This is a design exercise in the present tense: a protein, a small binder leaning on it, and a series of proposed changes to judge. The target is a histidine phosphatase family protein from Bacteroidales, possibly just one domain of it. The binder is a minibinder of 91 residues. Both chains are numbered sequentially from one.

The target sequence: MAKTLFILRHAKSSWAESNKSDKDRALKVKGISDIINTARSFAQKVNTLDLIVTSSANRAVHTAVLFAETIGFPPQKIRIEPMVYQADDQELVEMIKRFPNDCHGVMIVGHNPTLTYLANRFLADRIHEFPTSGLVGIVFNVDSWSEISPEKVKTVFRSFDL

The starting design: QELSEKEKLGLFLVLVNKIIKANEEHIKKTDPDDKAGLDALAEFKKSMIKDIKEEFKDDDEIKETFKKLIKKYPELADELKEAEKSILEYQ

How does this design sit? In the model, the binder's first two helices make all the contacts. On helix 1, Phe12 rests on the target's His62 and Val65, Leu15 on Glu69, and Ile19 on Pro75, Ile78 and Ile80. Further along, Ala22 meets Gln76, Asn23 hydrogen-bonds to the backbone of Ile78 and Ile80, and His26 lies against Arg79. On helix 2, Ala40 touches Pro82, Leu41 covers Ile80, and Phe44 fills in against Val61 and Ile80. Then the surface turns polar: Ser47 hydrogen-bonds to Asp24 and Asn58, Asp51 bonds to Asn58 and pairs with Lys20, and Glu54 also pairs with Lys20. Met48 packs between, on Asn58 and Val61. One blemish: the binder's Glu55 sits near the target's Glu17, negative beside negative.

Every gain, loss and tie below, like every structure, is a computational estimate, not a measurement. In each round, edits are made to the best design so far, which we call the parent. If the result is predicted to be better, it becomes the new parent; otherwise its edits are dropped.

Problem: Two neighbours on helix 1 change together. Quick sanity check on alanine 22 to glutamine with asparagine 23 to methionine: gain, loss, or wash?

Solution: Loss, and a large one by prediction. In the parent, Ala22 touches Gln76 and Asn23 hydrogen-bonds to the target's strand backbone. The variant has no pose reliable enough to read new contacts from. A likely factor is that methionine's side chain cannot make asparagine's hydrogen bonds, though the two edits are not separated. The parent stays.

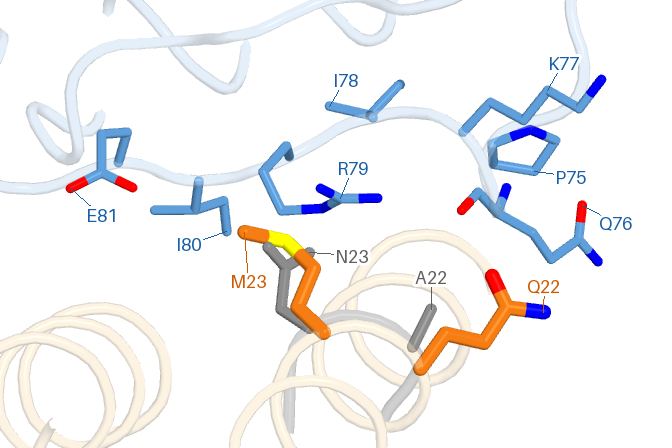
Alanine 22 to glutamine and asparagine 23 to methionine, with the variant laid onto the earlier pose near the target's Gln76, Ile78, Arg79 and Ile80; old side chains are gray, new ones orange and target residues blue. In every panel, a dashed line is a polar contact in that particular model; the text counts only contacts that most of the models share.

Problem: Now three edits: histidine 26 to tyrosine on helix 1, and serine 47 to glycine with methionine 48 to tyrosine on helix 2. Is this set something I'd regret ordering, binding-wise?

Solution: Not really; predicted binding is about unchanged. Tyr26 still lies on Arg79. Gly47 has no side chain to reach Asp24 or Asn58, so those hydrogen bonds go, and Asp51 loses its salt bridge with Lys20. In return, Tyr48 packs on Asn58 and His62 and hydrogen-bonds to His62. Perhaps the new polar contact offsets the lost ones. A tie does not replace the parent, so none of the three is kept.

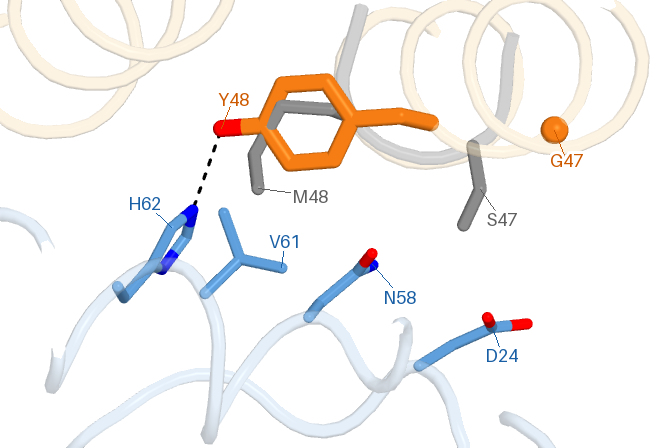
Serine 47 to glycine and methionine 48 to tyrosine, beside the target's Asp24, Asn58, Val61 and His62.

Problem: Three edits run along helix 1: phenylalanine 12 to tyrosine, isoleucine 19 to leucine and asparagine 23 to isoleucine. Say what they do to the interaction with the target.

Solution: They loosen it badly, according to the model. The binder settles in a different pose. Tyr12 hydrogen-bonds to His62 and packs on His62 and Leu66. Leu19 leaves Pro75, Ile78 and Ile80 for Val65, Ala68 and Glu69, while Ile23 packs on Pro75 and Ile78. Isoleucine's side chain cannot hydrogen-bond to the strand backbone as Asn23 does, which may be part of the cost. With everything moved, no single edit can be blamed. The parent stays.

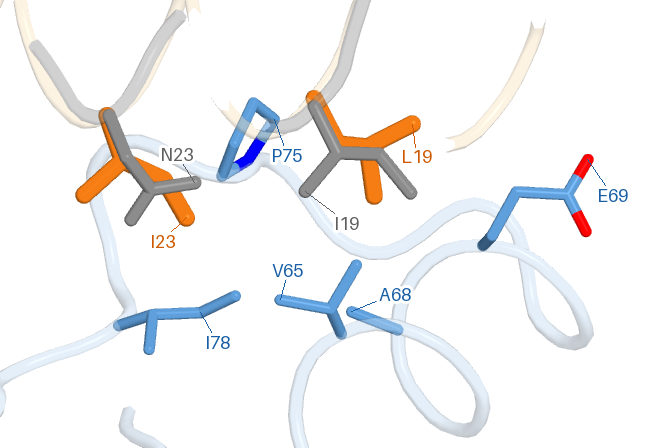
Isoleucine 19 to leucine and asparagine 23 to isoleucine, with the old binder laid onto the new pose near the target's Val65, Glu69, Pro75 and Ile78.

Problem: Turn to helix 2, with leucine 41 to phenylalanine and phenylalanine 44 to asparagine. Should the pair go into the affinity-maturation round?

Solution: No; it seems to undermine binding severely. Phe41 still covers Ile80, as Leu41 does. At 44, the ring on Val61 and Ile80 gives way to an asparagine that only grazes Ser56, Asn58 and Ile80. A small polar group probably fills this greasy spot poorly. Ala40 also lets go of Pro82. The parent stays.

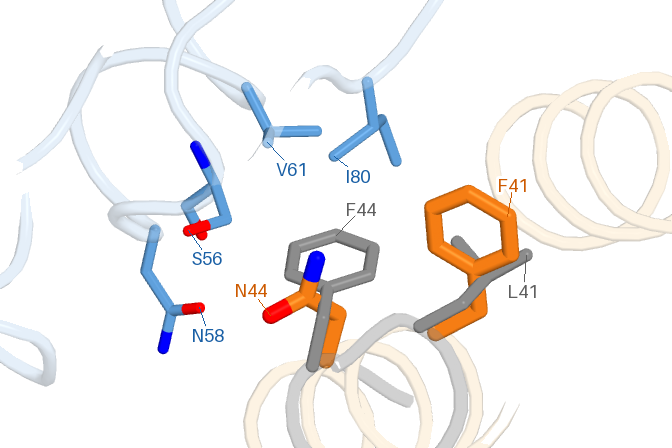
Leucine 41 to phenylalanine and phenylalanine 44 to asparagine, around the target's Ser56, Asn58, Val61 and Ile80.

Problem: One edit on each helix: leucine 15 to tyrosine and serine 47 to isoleucine. Quick sanity check: gain, loss, or wash?

Solution: Loss, again predicted to be large. Tyr15 actually gains contacts, packing on Val65, Glu69 and Pro75 and hydrogen-bonding to the backbone of Phe73. But Ile47 gives up the hydrogen bonds to Asp24 and Asn58, and its greasy side chain offers those polar groups little in exchange. That may matter, although the pose also shifts and Ala40 leaves Pro82. The parent stays.

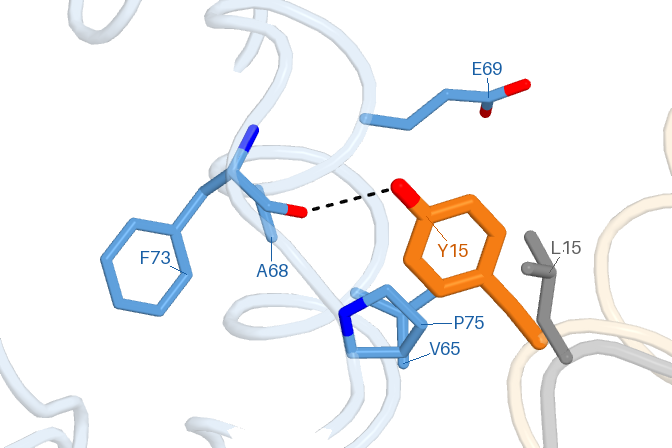
Leucine 15 to tyrosine, near the target's Val65, Glu69, Phe73 and Pro75.

Problem: Back to helix 2, with leucine 41 to phenylalanine and phenylalanine 44 to methionine. Is this something I'd regret ordering, binding-wise?

Solution: Probably; predicted binding gets much worse. Phe41 keeps Ile80, and Met44 packs on Ser56 and Ile80 but no longer on Val61. The pose shifts, bringing Leu9, Phe12 and Ile52 onto the target's Trp15. Meanwhile Ser47 loses Asp24 and Asp51 loses Lys20. Those lost polar contacts may outweigh the new packing. The parent stays.

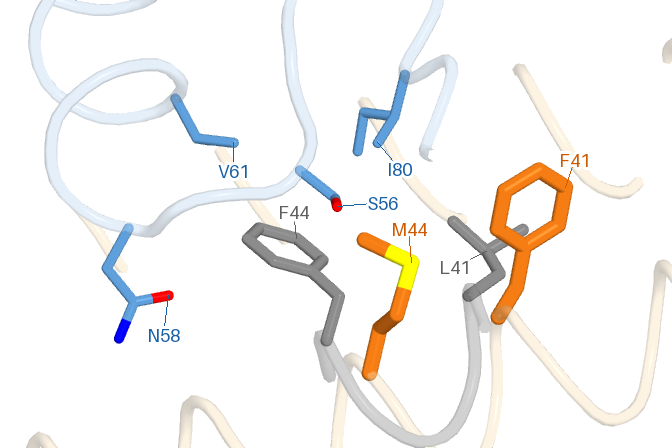
Leucine 41 to phenylalanine and phenylalanine 44 to methionine, around the target's Ser56, Asn58, Val61 and Ile80.

Problem: Three scattered edits: phenylalanine 12 to methionine, histidine 26 to glutamine and aspartate 51 to serine. Say what they do to the interaction with the target.

Solution: They loosen it a great deal, by prediction. Met12 stays on His62 and Val65, but Gln26 hardly reaches Arg79. Ser51 hydrogen-bonds to the backbone of Asp24 and no longer engages Lys20 or Asn58. Serine carries no charge, so it cannot replace the salt bridge to Lys20, a plausible share of the loss. The parent stays.

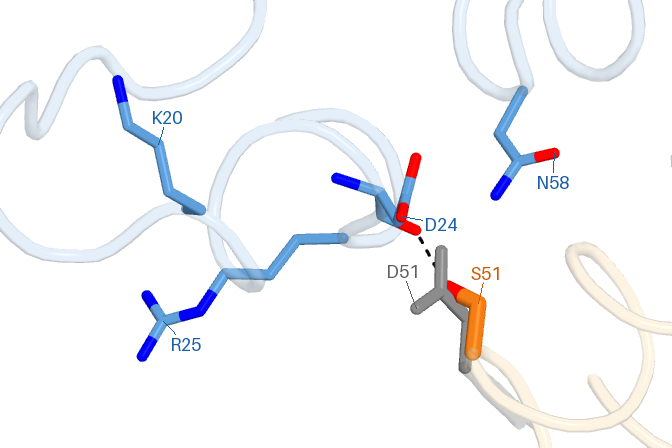
Aspartate 51 to serine, beside the target's Lys20, Asp24, Arg25 and Asn58.

Problem: Helix 2 takes three edits: leucine 41 to methionine, phenylalanine 44 to glutamate and serine 47 to aspartate. Should they go into the affinity-maturation round?

Solution: No; they seem to undermine binding heavily. The model offers no dependable pose, so the new contacts are unknown. What they replace is clear: Leu41 on Ile80, Phe44 on Val61 and Ile80, and Ser47 bonded to Asp24 and Asn58. Negative charge at 44 would face greasy residues, and at 47 it would face the negative Asp24, so both look like poor matches. The parent stays.

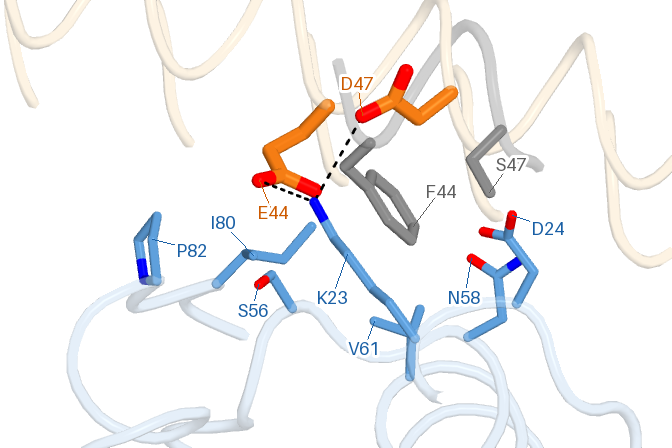
Phenylalanine 44 to glutamate and serine 47 to aspartate, near the target's Asp24, Asn58, Val61 and Ile80.

Problem: Leucine 9 to alanine and phenylalanine 12 to tyrosine on helix 1, plus glycine 37 to glutamine on helix 2. Quick sanity check: gain, loss, or wash?

Solution: Gain, by prediction. Tyr12 keeps Phe12's packing on His62 and Val65, adds Trp15, and hydrogen-bonds to the backbone of His62. Ala9 now touches Trp15, where Leu9 had no steady contact; Gln37, like Gly37, has none. The pose shifts, Glu5 pairs with Lys28, and Lys8 packs on Trp15. Asp51 loses Lys20, and Ser47 loses Asp24. Tyrosine's ring plus its hydroxyl may suit this spot, but the three edits are not tested apart. All three carry forward into the new parent.

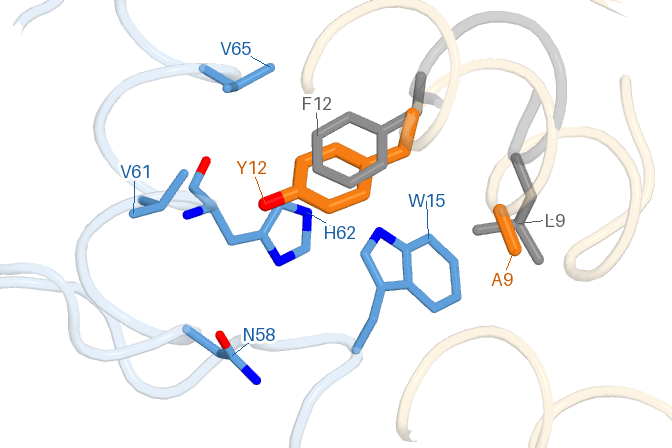
Leucine 9 to alanine and phenylalanine 12 to tyrosine, near the target's Trp15, Val61, His62 and Val65.

Problem: On the new parent, leucine 15 to valine and leucine 41 to glycine. Is this something I'd regret ordering, binding-wise?

Solution: Probably; predicted binding gets far worse. Val15 holds Val65 and adds Pro75. Gly41, with no side chain, leaves Ile80 uncovered, which may well hurt. The pose also shifts: Glu5 loses Lys28, and Lys8 and Ala9 lose Trp15, while Gln37 picks up a hydrogen bond to Glu81. The parent stays.

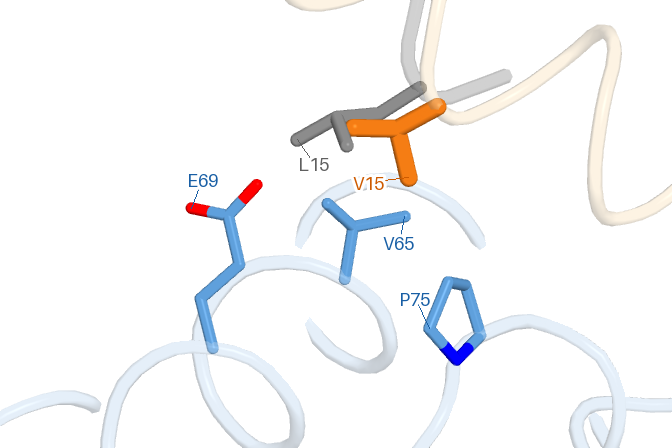
Leucine 15 to valine, near the target's Val65, Glu69 and Pro75.

Problem: Two larger rings go onto helix 2: isoleucine 52 to tryptophan and glutamate 55 to tyrosine. Say what they do to the interaction with the target.

Solution: They loosen it, the model predicts. In this parent, Ile52 and Glu55 both pack on Trp15. Neither Trp52 nor Tyr55 finds a steady partner. More aromatic surface brings no contact here, and the modelled contacts do not show why. The parent stays.

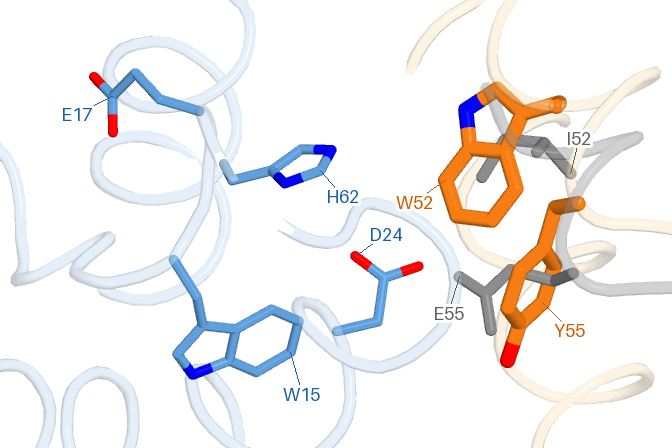
Isoleucine 52 to tryptophan and glutamate 55 to tyrosine, near the target's Trp15, Glu17, Asp24 and His62.

Problem: Two arginines: lysine 8 to arginine on helix 1 and aspartate 51 to arginine on helix 2. Should they go into the affinity-maturation round?

Solution: No; they seem to undermine binding. Arg8 drops Trp15. Asp51 packs on Ala16 and hydrogen-bonds to Asn58, whereas Arg51 turns to Asp24 but also lies close to Lys20. Positive beside positive is a probable cost. Ser47 regains Asp24 and Glu54 regains Lys20, yet Glu5 loses Lys28, and Ala9 and Tyr12 come off Trp15. The parent stays.

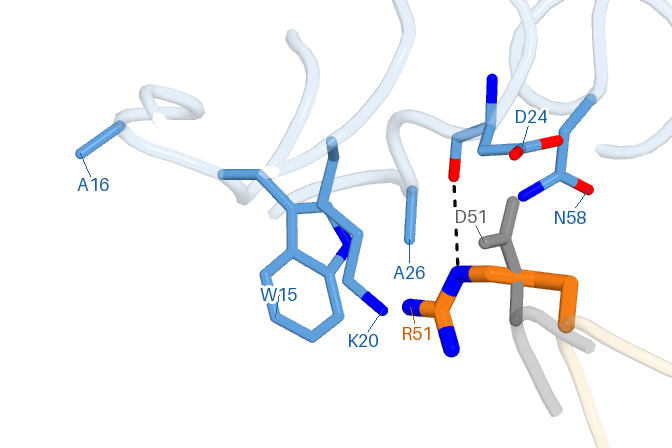
Aspartate 51 to arginine, near the target's Trp15, Lys20, Asp24 and Asn58.

Problem: Asparagine 23 to aspartate, histidine 26 to tryptophan and glutamate 54 to threonine. Quick sanity check: gain, loss, or wash?

Solution: Loss, and a large one in the prediction. Yet Asp23 forms a salt bridge with Arg79 and keeps a hydrogen bond to the backbone of Ile80, giving up only the one to Ile78. Trp26 stays on Arg79, and Thr54 grazes Ser18 just as Glu54 does. Glu55 even gains Arg25, while Ile52 leaves Trp15. These contacts do not explain so large a drop. The parent stays.

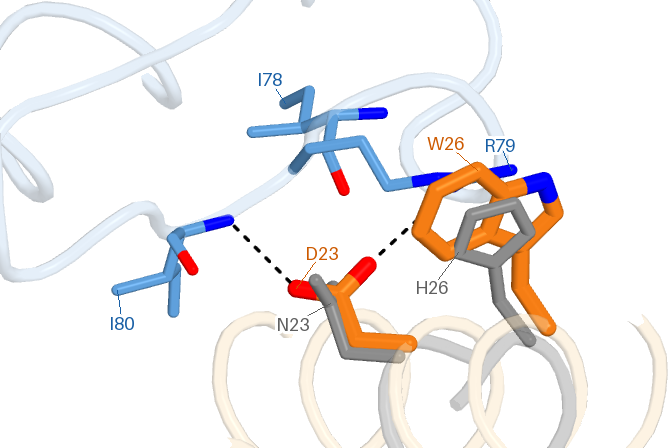
Asparagine 23 to aspartate and histidine 26 to tryptophan, beside the target's Ile78, Arg79 and Ile80.

Problem: Tyrosine 12 to tryptophan and aspartate 51 to leucine. Is this something I'd regret ordering, binding-wise?

Solution: Probably; predicted binding gets much worse. Trp12 still packs on Trp15, His62 and Val65 but loses the hydrogen bond to the backbone of His62. Leu51 packs on Asn58 where Asp51 hydrogen-bonds to it. Two polar contacts vanish, a reasonable suspect. Glu5 also loses Lys28. The parent stays.

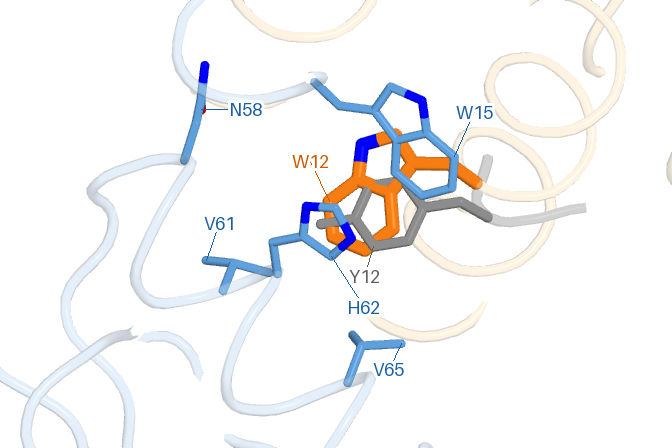
Tyrosine 12 to tryptophan, near the target's Trp15, Val61, His62 and Val65.

Problem: Helix 1 once more, with glutamate 5 to leucine near its start and isoleucine 19 to valine in its middle. Say what they do to the interaction with the target.

Solution: They tighten it, by prediction. Leu5 trades Glu5's salt bridge with Lys28 for packing on Val29, a greasy match that may help. Val19, slightly smaller, keeps all three of Ile19's partners: Pro75, Ile78 and Ile80. Lys18 gains Pro75 and Asn23 packs on Ile80, while Lys8 leaves Trp15. Which edit matters more is unresolved. Both carry forward into the new parent.

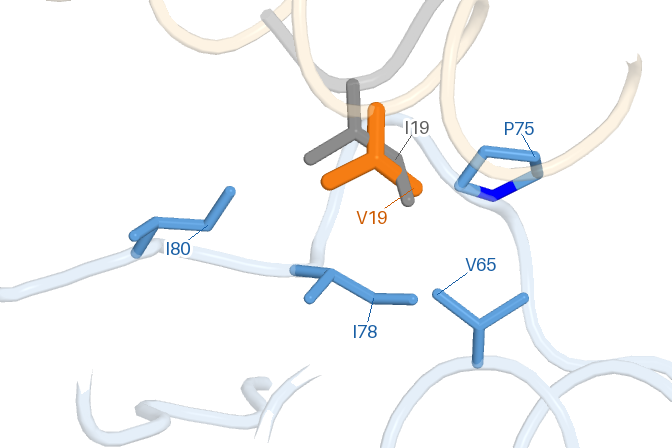
Isoleucine 19 to valine, near the target's Val65, Pro75, Ile78 and Ile80.

Problem: Valine 16 to tyrosine on helix 1, with phenylalanine 44 to glutamine and serine 47 to asparagine on helix 2. Should they go into the affinity-maturation round?

Solution: No; they seem to undermine binding. Tyr16 packs on Val61, where Val16 only brushes Val61 and Val65. Gln44 hydrogen-bonds to Asn58 and the backbone of Ser56 but abandons the packing on Val61 and Ile80, and Asn47 loses Ser47's hydrogen bonds. Trading greasy contact for polar contact at 44 may be a bad bargain. The parent stays.

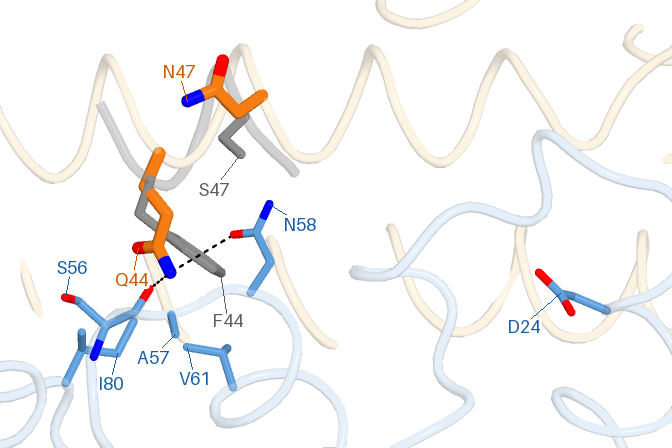
Phenylalanine 44 to glutamine and serine 47 to asparagine, near the target's Asp24, Ser56, Asn58, Val61 and Ile80.

Problem: Alanine 22 to leucine and aspartate 51 to glutamate, both edits that add length or bulk. Quick sanity check: gain, loss, or wash?

Solution: Loss, by prediction. Leu22 covers Pro75 as well as Gln76, but Val19 comes off Pro75. Glu51 keeps Asn58 and reaches Trp15 and Ala16, yet it loses the salt bridge with Lys20 that Asp51 makes. The charge is the same, so the longer side chain may simply fit less well. The parent stays.

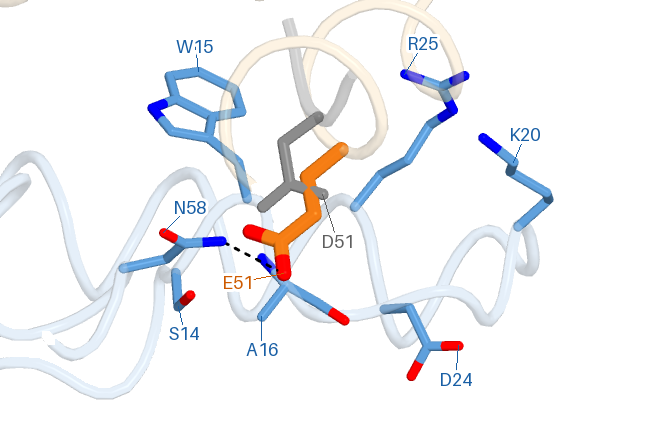
Aspartate 51 to glutamate, near the target's Trp15, Ala16, Lys20 and Asn58.

Problem: Lysine 18 to arginine, glutamine 37 to isoleucine and glutamate 55 to asparagine. Is this something I'd regret ordering, binding-wise?

Solution: Probably; binding is predicted to get worse. Arg18 stays on Pro75, and position 37 has no steady contact before or after. Asn55 hydrogen-bonds to the backbone of Trp15, where Glu55 only brushes Lys28. Leu5 and Met48 even gain packing, on Arg25 and Asn58. Nothing in these contacts accounts for the loss. The parent stays.

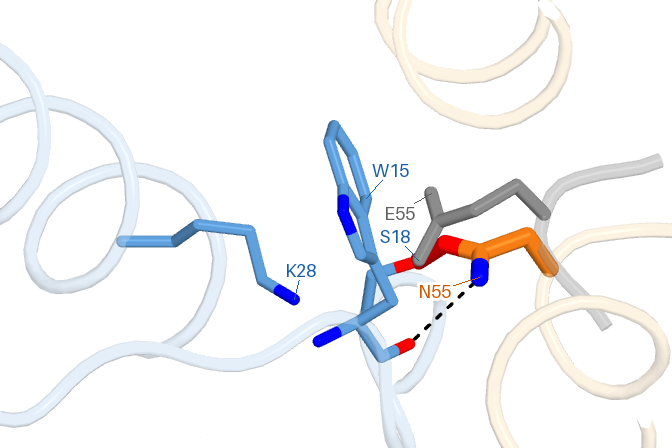
Glutamate 55 to asparagine, near the target's Trp15, Ser18 and Lys28.

So the best design overall is the parent left standing. It carries leucine 5, alanine 9, tyrosine 12, valine 19 and glutamine 37, and is predicted to bind far better than the start.

The final design: QELSLKEKAGLYLVLVNKVIKANEEHIKKTDPDDKAQLDALAEFKKSMIKDIKEEFKDDDEIKETFKKLIKKYPELADELKEAEKSILEYQ

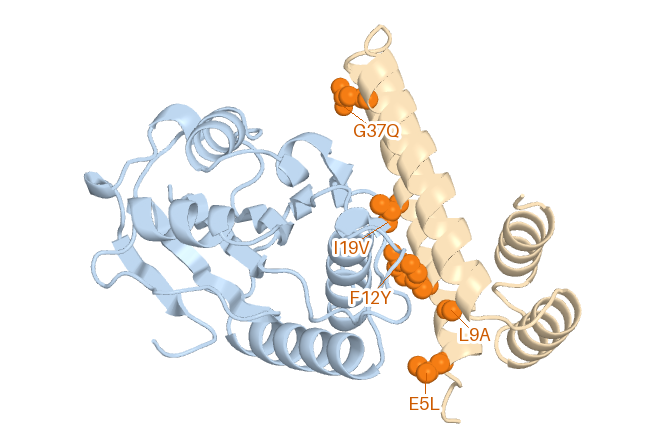
The whole final complex, with the target in pale blue, the binder in pale orange, and the side chains that differ from the start as orange spheres.

What, then, does this target want from a binder? The predictions favor a greasy centre with polar contacts around it. At 44, keep phenylalanine against Val61 and Ile80: asparagine, methionine, glutamate and glutamine all appear in losing sets. At 41, keep leucine on Ile80; phenylalanine, methionine and glycine all travel with losses. At 19, valine or isoleucine suits Pro75, Ile78 and Ile80, and leucine at 15 is the safe choice. At 12, tyrosine looks best, packing on His62 and Val65 while bonding to the backbone of His62. At 5, leucine against Val29 belongs to a winning pair.

For the polar positions, the predictions favor asparagine at 23, reaching the backbone of Ile78 and Ile80, and aspartate at 51, facing Lys20 and Asn58. Every replacement tried at either position sits in a losing set. Serine at 47 serves Asp24 and Asn58 well, though glycine there is tolerated in one neutral set. Small alanine at 22 is also worth keeping.

What should be avoided? Polar or charged groups at 44, positive charge near Lys20, and extra bulk added in the hope of more contact. Most edits arrive in company, so these are leanings about positions, not verdicts on single changes. And some losses come with contacts that look perfectly good, a reminder that counting contacts does not settle the matter.